Side-chain replacements in a minibinder against a SpaA-like prealbumin fold protein

A surface that mixes exposed hydrophobic groups with lysines and arginines poses a double problem: a binder must cover the greasy parts while leaving each nearby charge either solvated or paired. This site, spread over strands and loops of a SpaA-like prealbumin fold domain-containing protein from Bacteroidota, was such a surface. All structures and binding outcomes described here were computed, and none was measured.

The target sequence: MRKAGFIFLIGLSLASFRTVQLFNTSLTITVRDEVGNTVAGASVKLFETEENYTKETNSIAEGTTDAKGVAKFKKLKPAAYFVLVKKDDKDNAGGGEKIGKLEEGKFNKVTIVIQ

The starting 94-residue minibinder, which served as the first lead: SEDDEIVYIDIGFEADDPDGPDVKFGLEVTRKNAAIIVDLMKELNEDGDINVRVAEEPPPDFKKSDPDELYKYLKERYGDKADKAIEELKKILQ

A model of the two together, with the target as the first chain:
Amino acid sequence: MRKAGFIFLIGLSLASFRTVQLFNTSLTITVRDEVGNTVAGASVKLFETEENYTKETNSIAEGTTDAKGVAKFKKLKPAAYFVLVKKDDKDNAGGGEKIGKLEEGKFNKVTIVIQ
Amino acid sequence: SEDDEIVYIDIGFEADDPDGPDVKFGLEVTRKNAAIIVDLMKELNEDGDINVRVAEEPPPDFKKSDPDELYKYLKERYGDKADKAIEELKKILQ
């Protein structure tokens, strides 16, 4: 009885430690060329699946890199994404197409190289 | 009461410069006051640029901040929109 009561109290204590939080998951993408310069005006698209990425359909977010080579995507699900980056004849094919699972409640930052 | 238990809150603001660090403030508050802080930050969080994490134990990188620096930062970042939040925070922070 005492061991069961002790376990019960510990379980209640753990459950009662849940608190209200505010979580926003964002992704900031910096685009660079193969020599390390930032690339402004690059098209950046996010896809939830490899199929959507390959077909270039049903992107969940799209943006263009600013003067510092940065595109920012806010209020994302904490999931993995596929990213398509294009500028002129350069793209990110063969490197950095898949972004791993974003960390929930974090301002995620990724650099993508095009060539 | 669980409302009176001390918790550790981290309030994070997304950096304007992607090469710069995000801005973070750590506070030790009662669980009741942590909930109030979260609600106040939700009111300022129109652009999804504020994260608030509450923990029962201090995280390894937890650093207690001066509340006056938080008030100054909120005013600099949000201008007059932060006035109500700053007023309410001053009532509950030491």
């Amino acid at each position: 009885m005492r061991k069961a009561g002790f376990i019960f109290l510990i379980g209640l204590s753990l459950a009662s430690f849940r608190t209200v939080q505010l979580f926003n998951t964002s992704l900031t993408i910096t685009v660079r060329d193969e020599v390390g310069n930032t690339v402004a005006g690059a098209s950046v698209k996010l896809f939830e699946t490899e199929e959507n990425y390959t077909k270039e359909t049903n992107s969940i977010a799209e943006g263009t890199t600013d003067a510092k080579g940065v595109a920012k995507f806010k209020k994302l699900k904490p999931a993995a994404y596929f990213v398509l980056v294009k500028k002129d004849d350069k793209d990110n094919a063969g490197g950095g197409e898949k972004i791993g699972k974003l960390e929930e409640g974090k301002f995620n930052k990724v650099t993508i190289v095009i060539q | 009461s669980e409302d009176d238990e001390i918790v550790y809150i981290d309030i994070g603001f997304e950096a304007d410069d992607p090469d710069g660090p995000d801005v973070k403030f750590g506070l030790e508050v009662t669980r009741k006051n942590a909930a109030i802080i979260v609600d106040l930050m939700k009111e300022l969080n129109e652009d999804g640029d504020i994260n608030v994490r509450v923990a029962e134990e201090p995280p390894p990188d937890f650093k207690k901040s001066d509340p006056d620096e938080l008030y100054k930062y909120l005013k600099e970042r949000y201008g007059d929109k932060a006035d109500k939040a700053i007023e309410e925070l001053k009532k509950i922070l030491q």

Predicted affinity for the target following p.Glu2Arg + p.Ile50Leu, with the starting design as reference, decreased. The binder's loop residue 2 exchanged a hydrogen bond to target Ser16 for packing against target Phe17. On the binder's third strand, Leu50 kept the backbone hydrogen bond to target Asn24 but no longer rested on target Leu22. The different branching of leucine may have fitted less well, although either replacement could have been responsible.

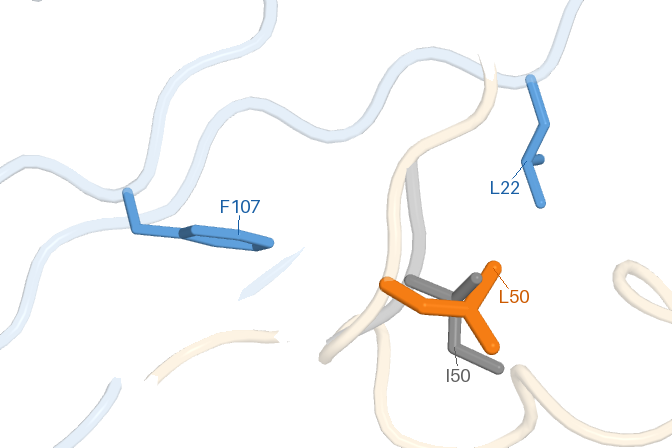
The p.Ile50Leu site with the old binder laid onto the new pose, showing the old side chain in gray, the new one in orange, and target Leu22 and Phe107 in blue. Each close-up shows one of several predicted models, with close polar atoms joined by dashes; the text follows the consensus of the predictions, so the two can differ.

With p.Glu14His in place, the binder appeared in the prediction to underperform the current lead. Glu14, in a binder loop, had hydrogen-bonded to target Ser26 and lain against target Phe107, whereas the mutant could not be placed reliably. With several target lysines nearby, losing the negative charge was a plausible cause.

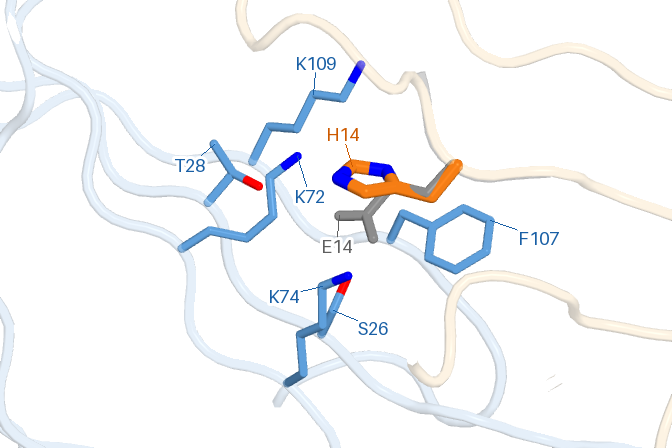
The p.Glu14His mutant laid onto the earlier pose, with target Ser26, Lys72, Lys74 and Phe107.

Within the binder's first strand, p.Gly12Tyr increased predicted affinity, and this mutant became the current lead. Tyrosine, like glycine before it, only grazed target Phe107, so the contacts did not explain the gain. Glycine is a poor strand former, and replacing it may have steadied the binder's sheet.

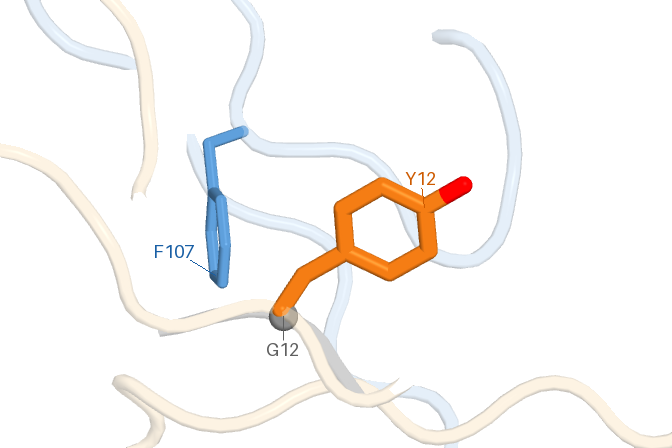
The p.Gly12Tyr replacement beside target Phe107.

Computed affinity following p.Tyr12Phe + p.Ile50Met + p.Arg53Lys fell below that of the current lead. Binder Phe12 remained at the fringe of target Phe107, and binder Met50 lost the packing against target Leu22. On the third strand, Lys53 still lay on target Phe23 but lacked arginine's hydrogen bond to the backbone of target Gly105. A salt bridge from binder Glu14 to target Lys74 also disappeared, leaving several possible causes.

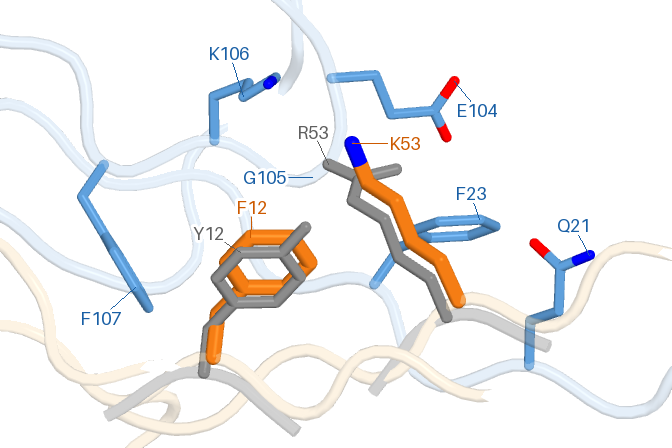
The p.Arg53Lys and p.Tyr12Phe replacements with target Phe23, Gly105, Lys106 and Phe107.

Carrying p.Asn51Tyr, the binder was predicted to bind less well than the current lead. From the third strand, Asn51 had hydrogen-bonded to the backbones of target Asn24 and Gly105, bridging two loops. Tyrosine lay along target Gly105, Lys106 and Phe107 but made neither bond. The pose shifted, and binder Pro18 and Gly20 lost their backbone hydrogen bonds to target Lys109. A ring was apparently no substitute for the compact amide.

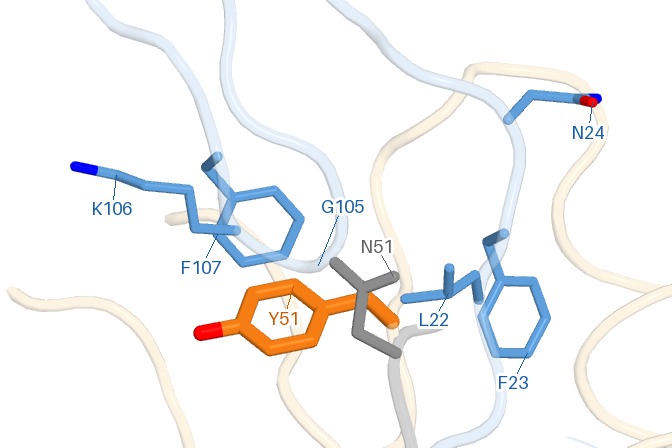
The p.Asn51Tyr replacement among target Asn24, Gly105, Lys106 and Phe107.

Further along that strand, p.Val54Trp decreased the binder's modelled affinity. Both side chains sat against target Thr19, so the much larger indole found no additional partner. The contacts gave no clear reason for the decline.

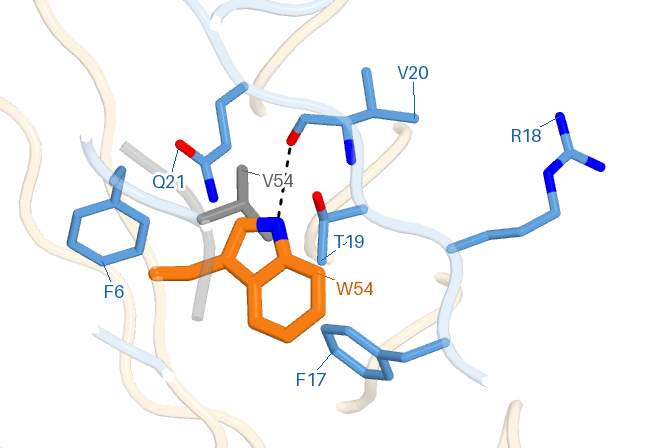
The p.Val54Trp replacement near target Arg18, Thr19, Val20 and Gln21.

Expected affinity after p.Tyr12Met + p.Ala34Phe + p.Arg53Tyr decreased relative to the current lead. Binder Met12 hardly reached target Phe107, while Phe34, on the binder's first helix, gained a contact with target Gln21. Binder Tyr53 left target Phe23 for Arg18 and Val20. New backbone hydrogen bonds formed along that target loop, but those to target Lys109 were lost, suggesting that one side of the interface gained at the other's expense.

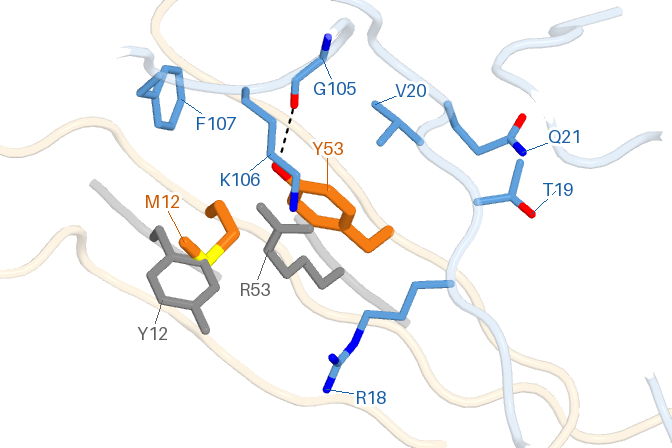
The p.Arg53Tyr and p.Tyr12Met replacements with target Arg18, Val20, Gly105 and Phe107.

With p.Glu14Tyr + p.Asp22Glu + p.Met41Tyr, the binder was predicted to fall far short of the current lead. Its loop residues Glu14 and Asp22 had both touched target Phe107 while pairing with target Lys74 and Lys109, respectively; its helical Met41 had merely brushed target Leu22. No dependable pose emerged for the mutant. Disturbing both acidic positions was a likely cause, though the three effects could not be separated.

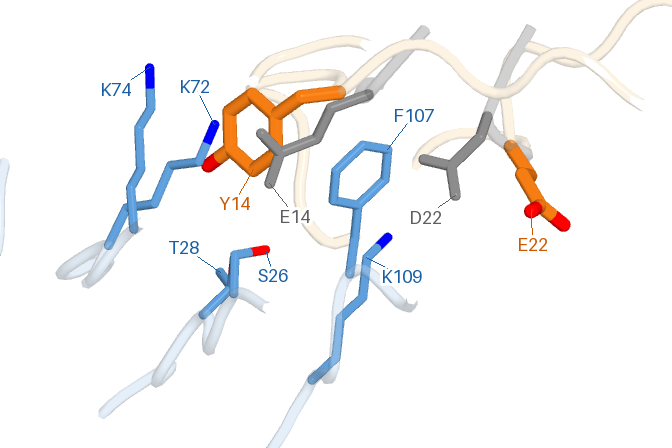
The p.Glu14Tyr and p.Asp22Glu replacements with target Lys74, Phe107 and Lys109.

The p.Pro18Glu + p.Arg31Lys change lowered the binder's computed affinity. Its loop residue Pro18 had rested on target Thr28 and made a backbone hydrogen bond to target Lys109; glutamate traded both for a salt bridge to target Arg32. On the first helix, residue 31 lost a marginal contact with target Arg18. The new ion pair may not have repaid the loss of proline's packing and rigidity.

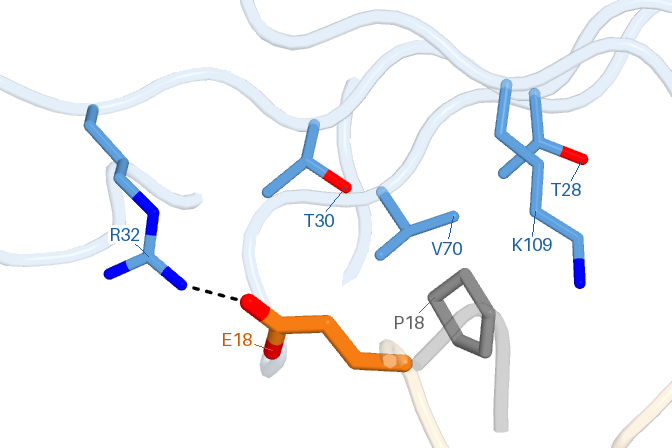
The p.Pro18Glu replacement with target Thr28, Arg32, Val70 and Lys109.

Predicted affinity following p.Asp10Leu + p.Gly48Glu rose above that of the current lead, and both replacements were carried forward alongside Tyr12. Position 10, on the binder's first strand, had no persistent target contact before or after. In a binder loop, Glu48 turned glycine's glancing contacts into packing against target Asn24 and Lys75, a salt bridge to that lysine, and a backbone hydrogen bond to target Lys74 in place of the one from binder Asp47. Binder Glu14 and Asp19 also gained salt bridges to target Lys72 and Arg32, respectively. Better charge pairing was a reasonable explanation, but Leu10 could have helped through the fold.

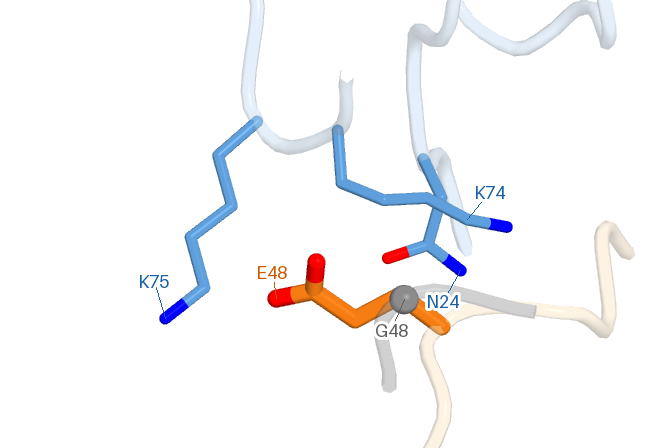
The p.Gly48Glu replacement with target Asn24, Lys74 and Lys75.

With p.Glu48Gly + p.Val52Thr in place, the modelled binder underperformed the current lead by a wide margin. Restoring glycine removed the salt bridge to target Lys75 and loosened the packing there. Thr52, on the binder's third strand, kept valine's packing and backbone pairing with target Leu22 and added a hydrogen bond to its backbone. Both a more flexible loop and a hydroxyl beside the leucine might have been costly.

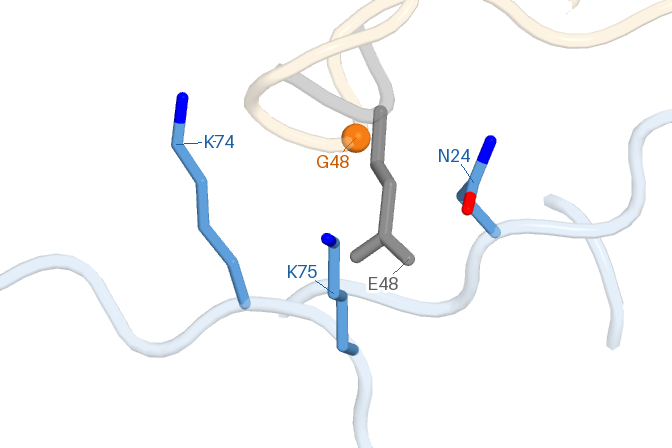
The p.Glu48Gly replacement with target Asn24, Lys74 and Lys75.

Within the binder, p.Glu48Lys + p.Ile50Gln sharply decreased predicted affinity. The mutant's pose was too uncertain for contacts to be read. Judging from the lead, it would have put a positive charge beside target Lys74 and Lys75 and a polar amide against target Leu22, either of which could have been unfavorable.

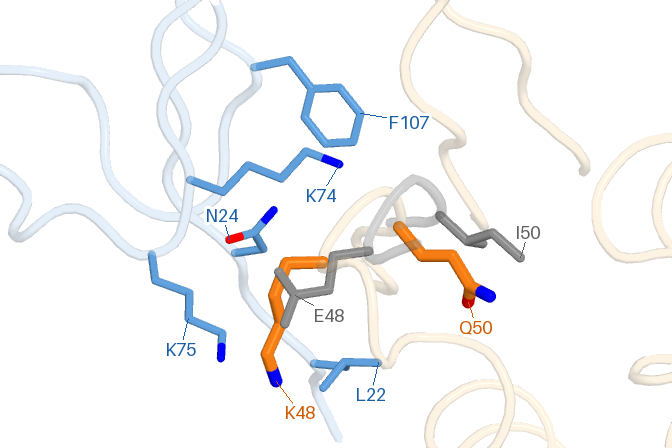
The p.Glu48Lys and p.Ile50Gln replacements with target Leu22, Asn24, Lys74 and Lys75.

Computed affinity following p.Ile50Val + p.Asn51His dropped far below that of the current lead. Binder Val50 lost its hold on target Leu22 and Asn24, and binder His51 kept the hydrogen bond to the backbone of target Asn24 but not Gly105. The binder shifted, and its Val38 and Asn45 lost contacts with the target loop running from Val20 to Asn24. Two modest changes together seemed enough to unseat their neighbors.

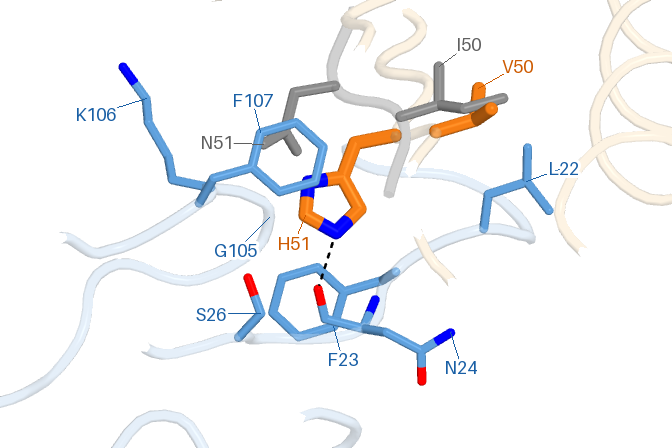
The p.Asn51His and p.Ile50Val replacements with target Leu22, Asn24, Gly105 and Phe107.

With p.Ile36Lys + p.Glu48Ser + p.Val54Ser, the binder was predicted to outbind the current lead, and all three replacements were kept. Position 36, on the first helix, made no lasting target contact in either form. Binder Ser48 retained only the packing against target Asn24, while binder Asp47 recovered its backbone hydrogen bond to target Lys74. Binder Ser54 gave up target Gln21 but stayed against target Val20 and hydrogen-bonded to its backbone. No single replacement could be credited, but the salt bridge to target Lys75 was evidently dispensable in this setting.

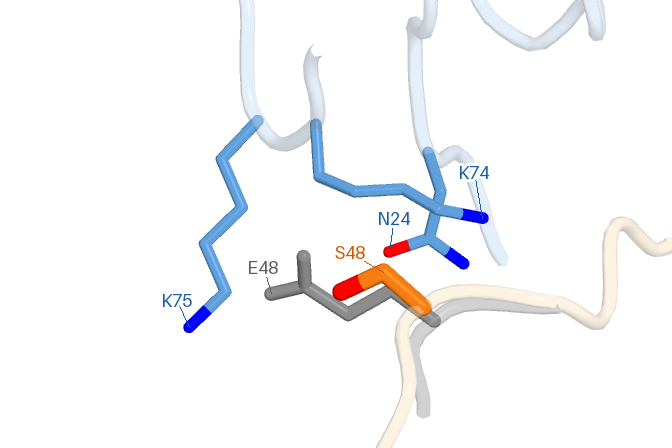
The p.Glu48Ser replacement with target Asn24, Lys74 and Lys75.

The p.Glu14Gln + p.Lys32Glu + p.Asn45Phe change greatly reduced the binder's expected affinity. Its Gln14 still lay on target Phe107 but had a hydrogen bond to target Thr28 instead of salt bridges to target Lys72 and Lys74. Its helical residue 32 lost a faint contact with target Arg18, and its loop residue 45 let go of target Leu22 and Asn24. The result again suggested a need for charge at position 14, without isolating it.

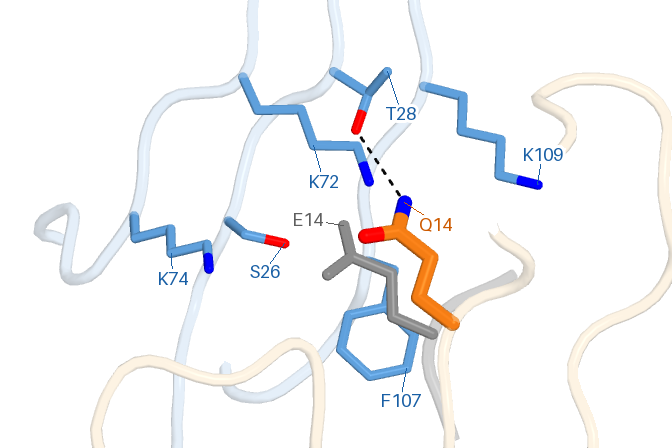
The p.Glu14Gln replacement with target Thr28, Lys72, Lys74 and Phe107.

Modelled affinity following p.Ser48Gln + p.Val52Thr, with the current lead as reference, decreased. Binder Gln48 reached beyond target Asn24 to Lys74 and Lys75, and binder Thr52 again added a hydrogen bond to the backbone of target Leu22, while binder Ser54 lost its packing against target Val20. Threonine had now appeared twice in a poorer mutant, hinting at a cost for burying its hydroxyl, though each time position 48 had changed too.

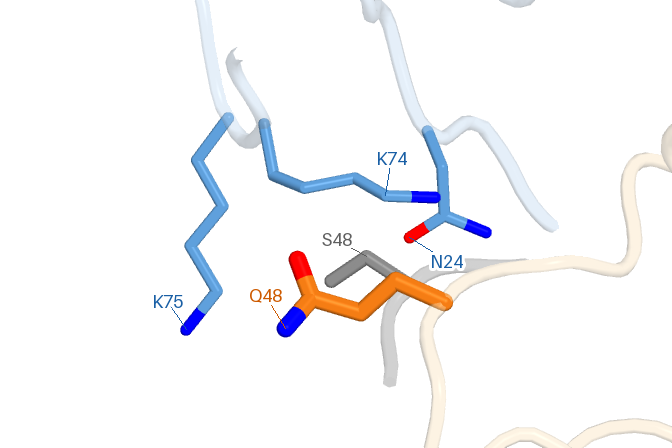
The p.Ser48Gln replacement with target Asn24, Lys74 and Lys75.

With p.Glu14Lys alone, the binder was predicted to bind far more weakly than the current lead. The carboxylate that had bridged target Lys72 and Lys74 became a positive group, and no convincing complex was found. Lost pairing, compounded by repulsion, was the simplest interpretation.

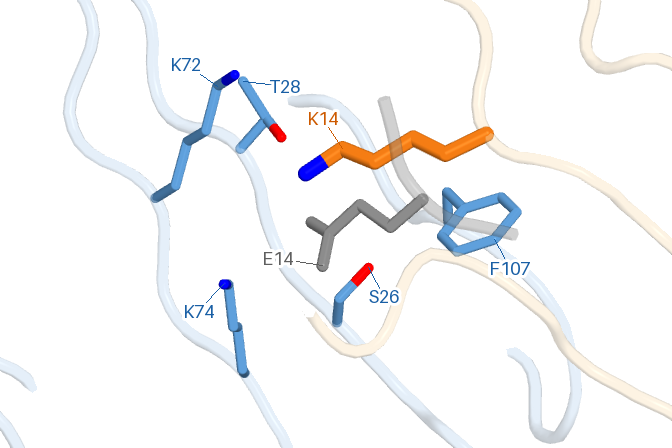
The p.Glu14Lys replacement with target Lys72, Lys74 and Phe107.

Within the binder, p.Met41Thr + p.Val52Ile left predicted affinity about the same, and the current lead was retained. Its helical residue 41 still only skimmed target Leu22, and its Ile52 preserved valine's packing and backbone pairing with that leucine, as might be expected of another branched hydrophobic side chain.

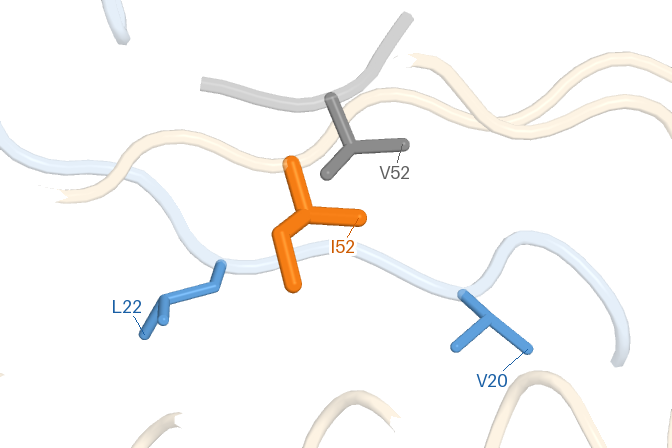
The p.Val52Ile replacement with target Val20 and Leu22.

The best design overall therefore carried p.Asp10Leu + p.Gly12Tyr + p.Ile36Lys + p.Gly48Ser + p.Val54Ser relative to the start. It was predicted to bind far better than the starting design, and its interface was modelled with confidence.

Its sequence: SEDDEIVYILIYFEADDPDGPDVKFGLEVTRKNAAKIVDLMKELNEDSDINVRSAEEPPPDFKKSDPDELYKYLKERYGDKADKAIEELKKILQ

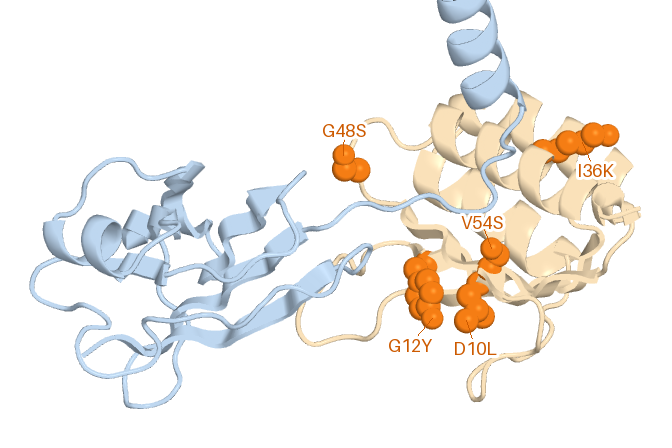
The whole final complex, with the target in pale blue, the binder in pale orange, and side chains that differ from the start as orange spheres.

Taken together, the predictions favored a binder that met the target's basic residues with acidic loops. Binder Glu14, paired with target Lys72 and Lys74, had the strongest support, since every mutant that replaced it fared worse. Binder Asp19 and Asp22 paired with target Arg32 and Lys109, while binder Pro18 covered target Thr28 and Val70.

They also favored a third strand closely fitted to the target's loops: Ile50 and a valine or isoleucine at 52 against target Leu22, the small amide of Asn51 between target Asn24 and Gly105, and Arg53 on target Phe23. Binder Val38, Lys42 and Asn45 added packing along target Val20 to Leu22. Tyrosine was preferred to glycine at binder position 12, and serine suited 48 and 54, though the evidence at 48, 50, 52 and 53, and for Ser54, came only from combined replacements. The models argued against a neutral or positive residue at binder position 14, against large rings at 51 and 54, and, less firmly, against lysine at 48, threonine at 52 or any departure from isoleucine at 50.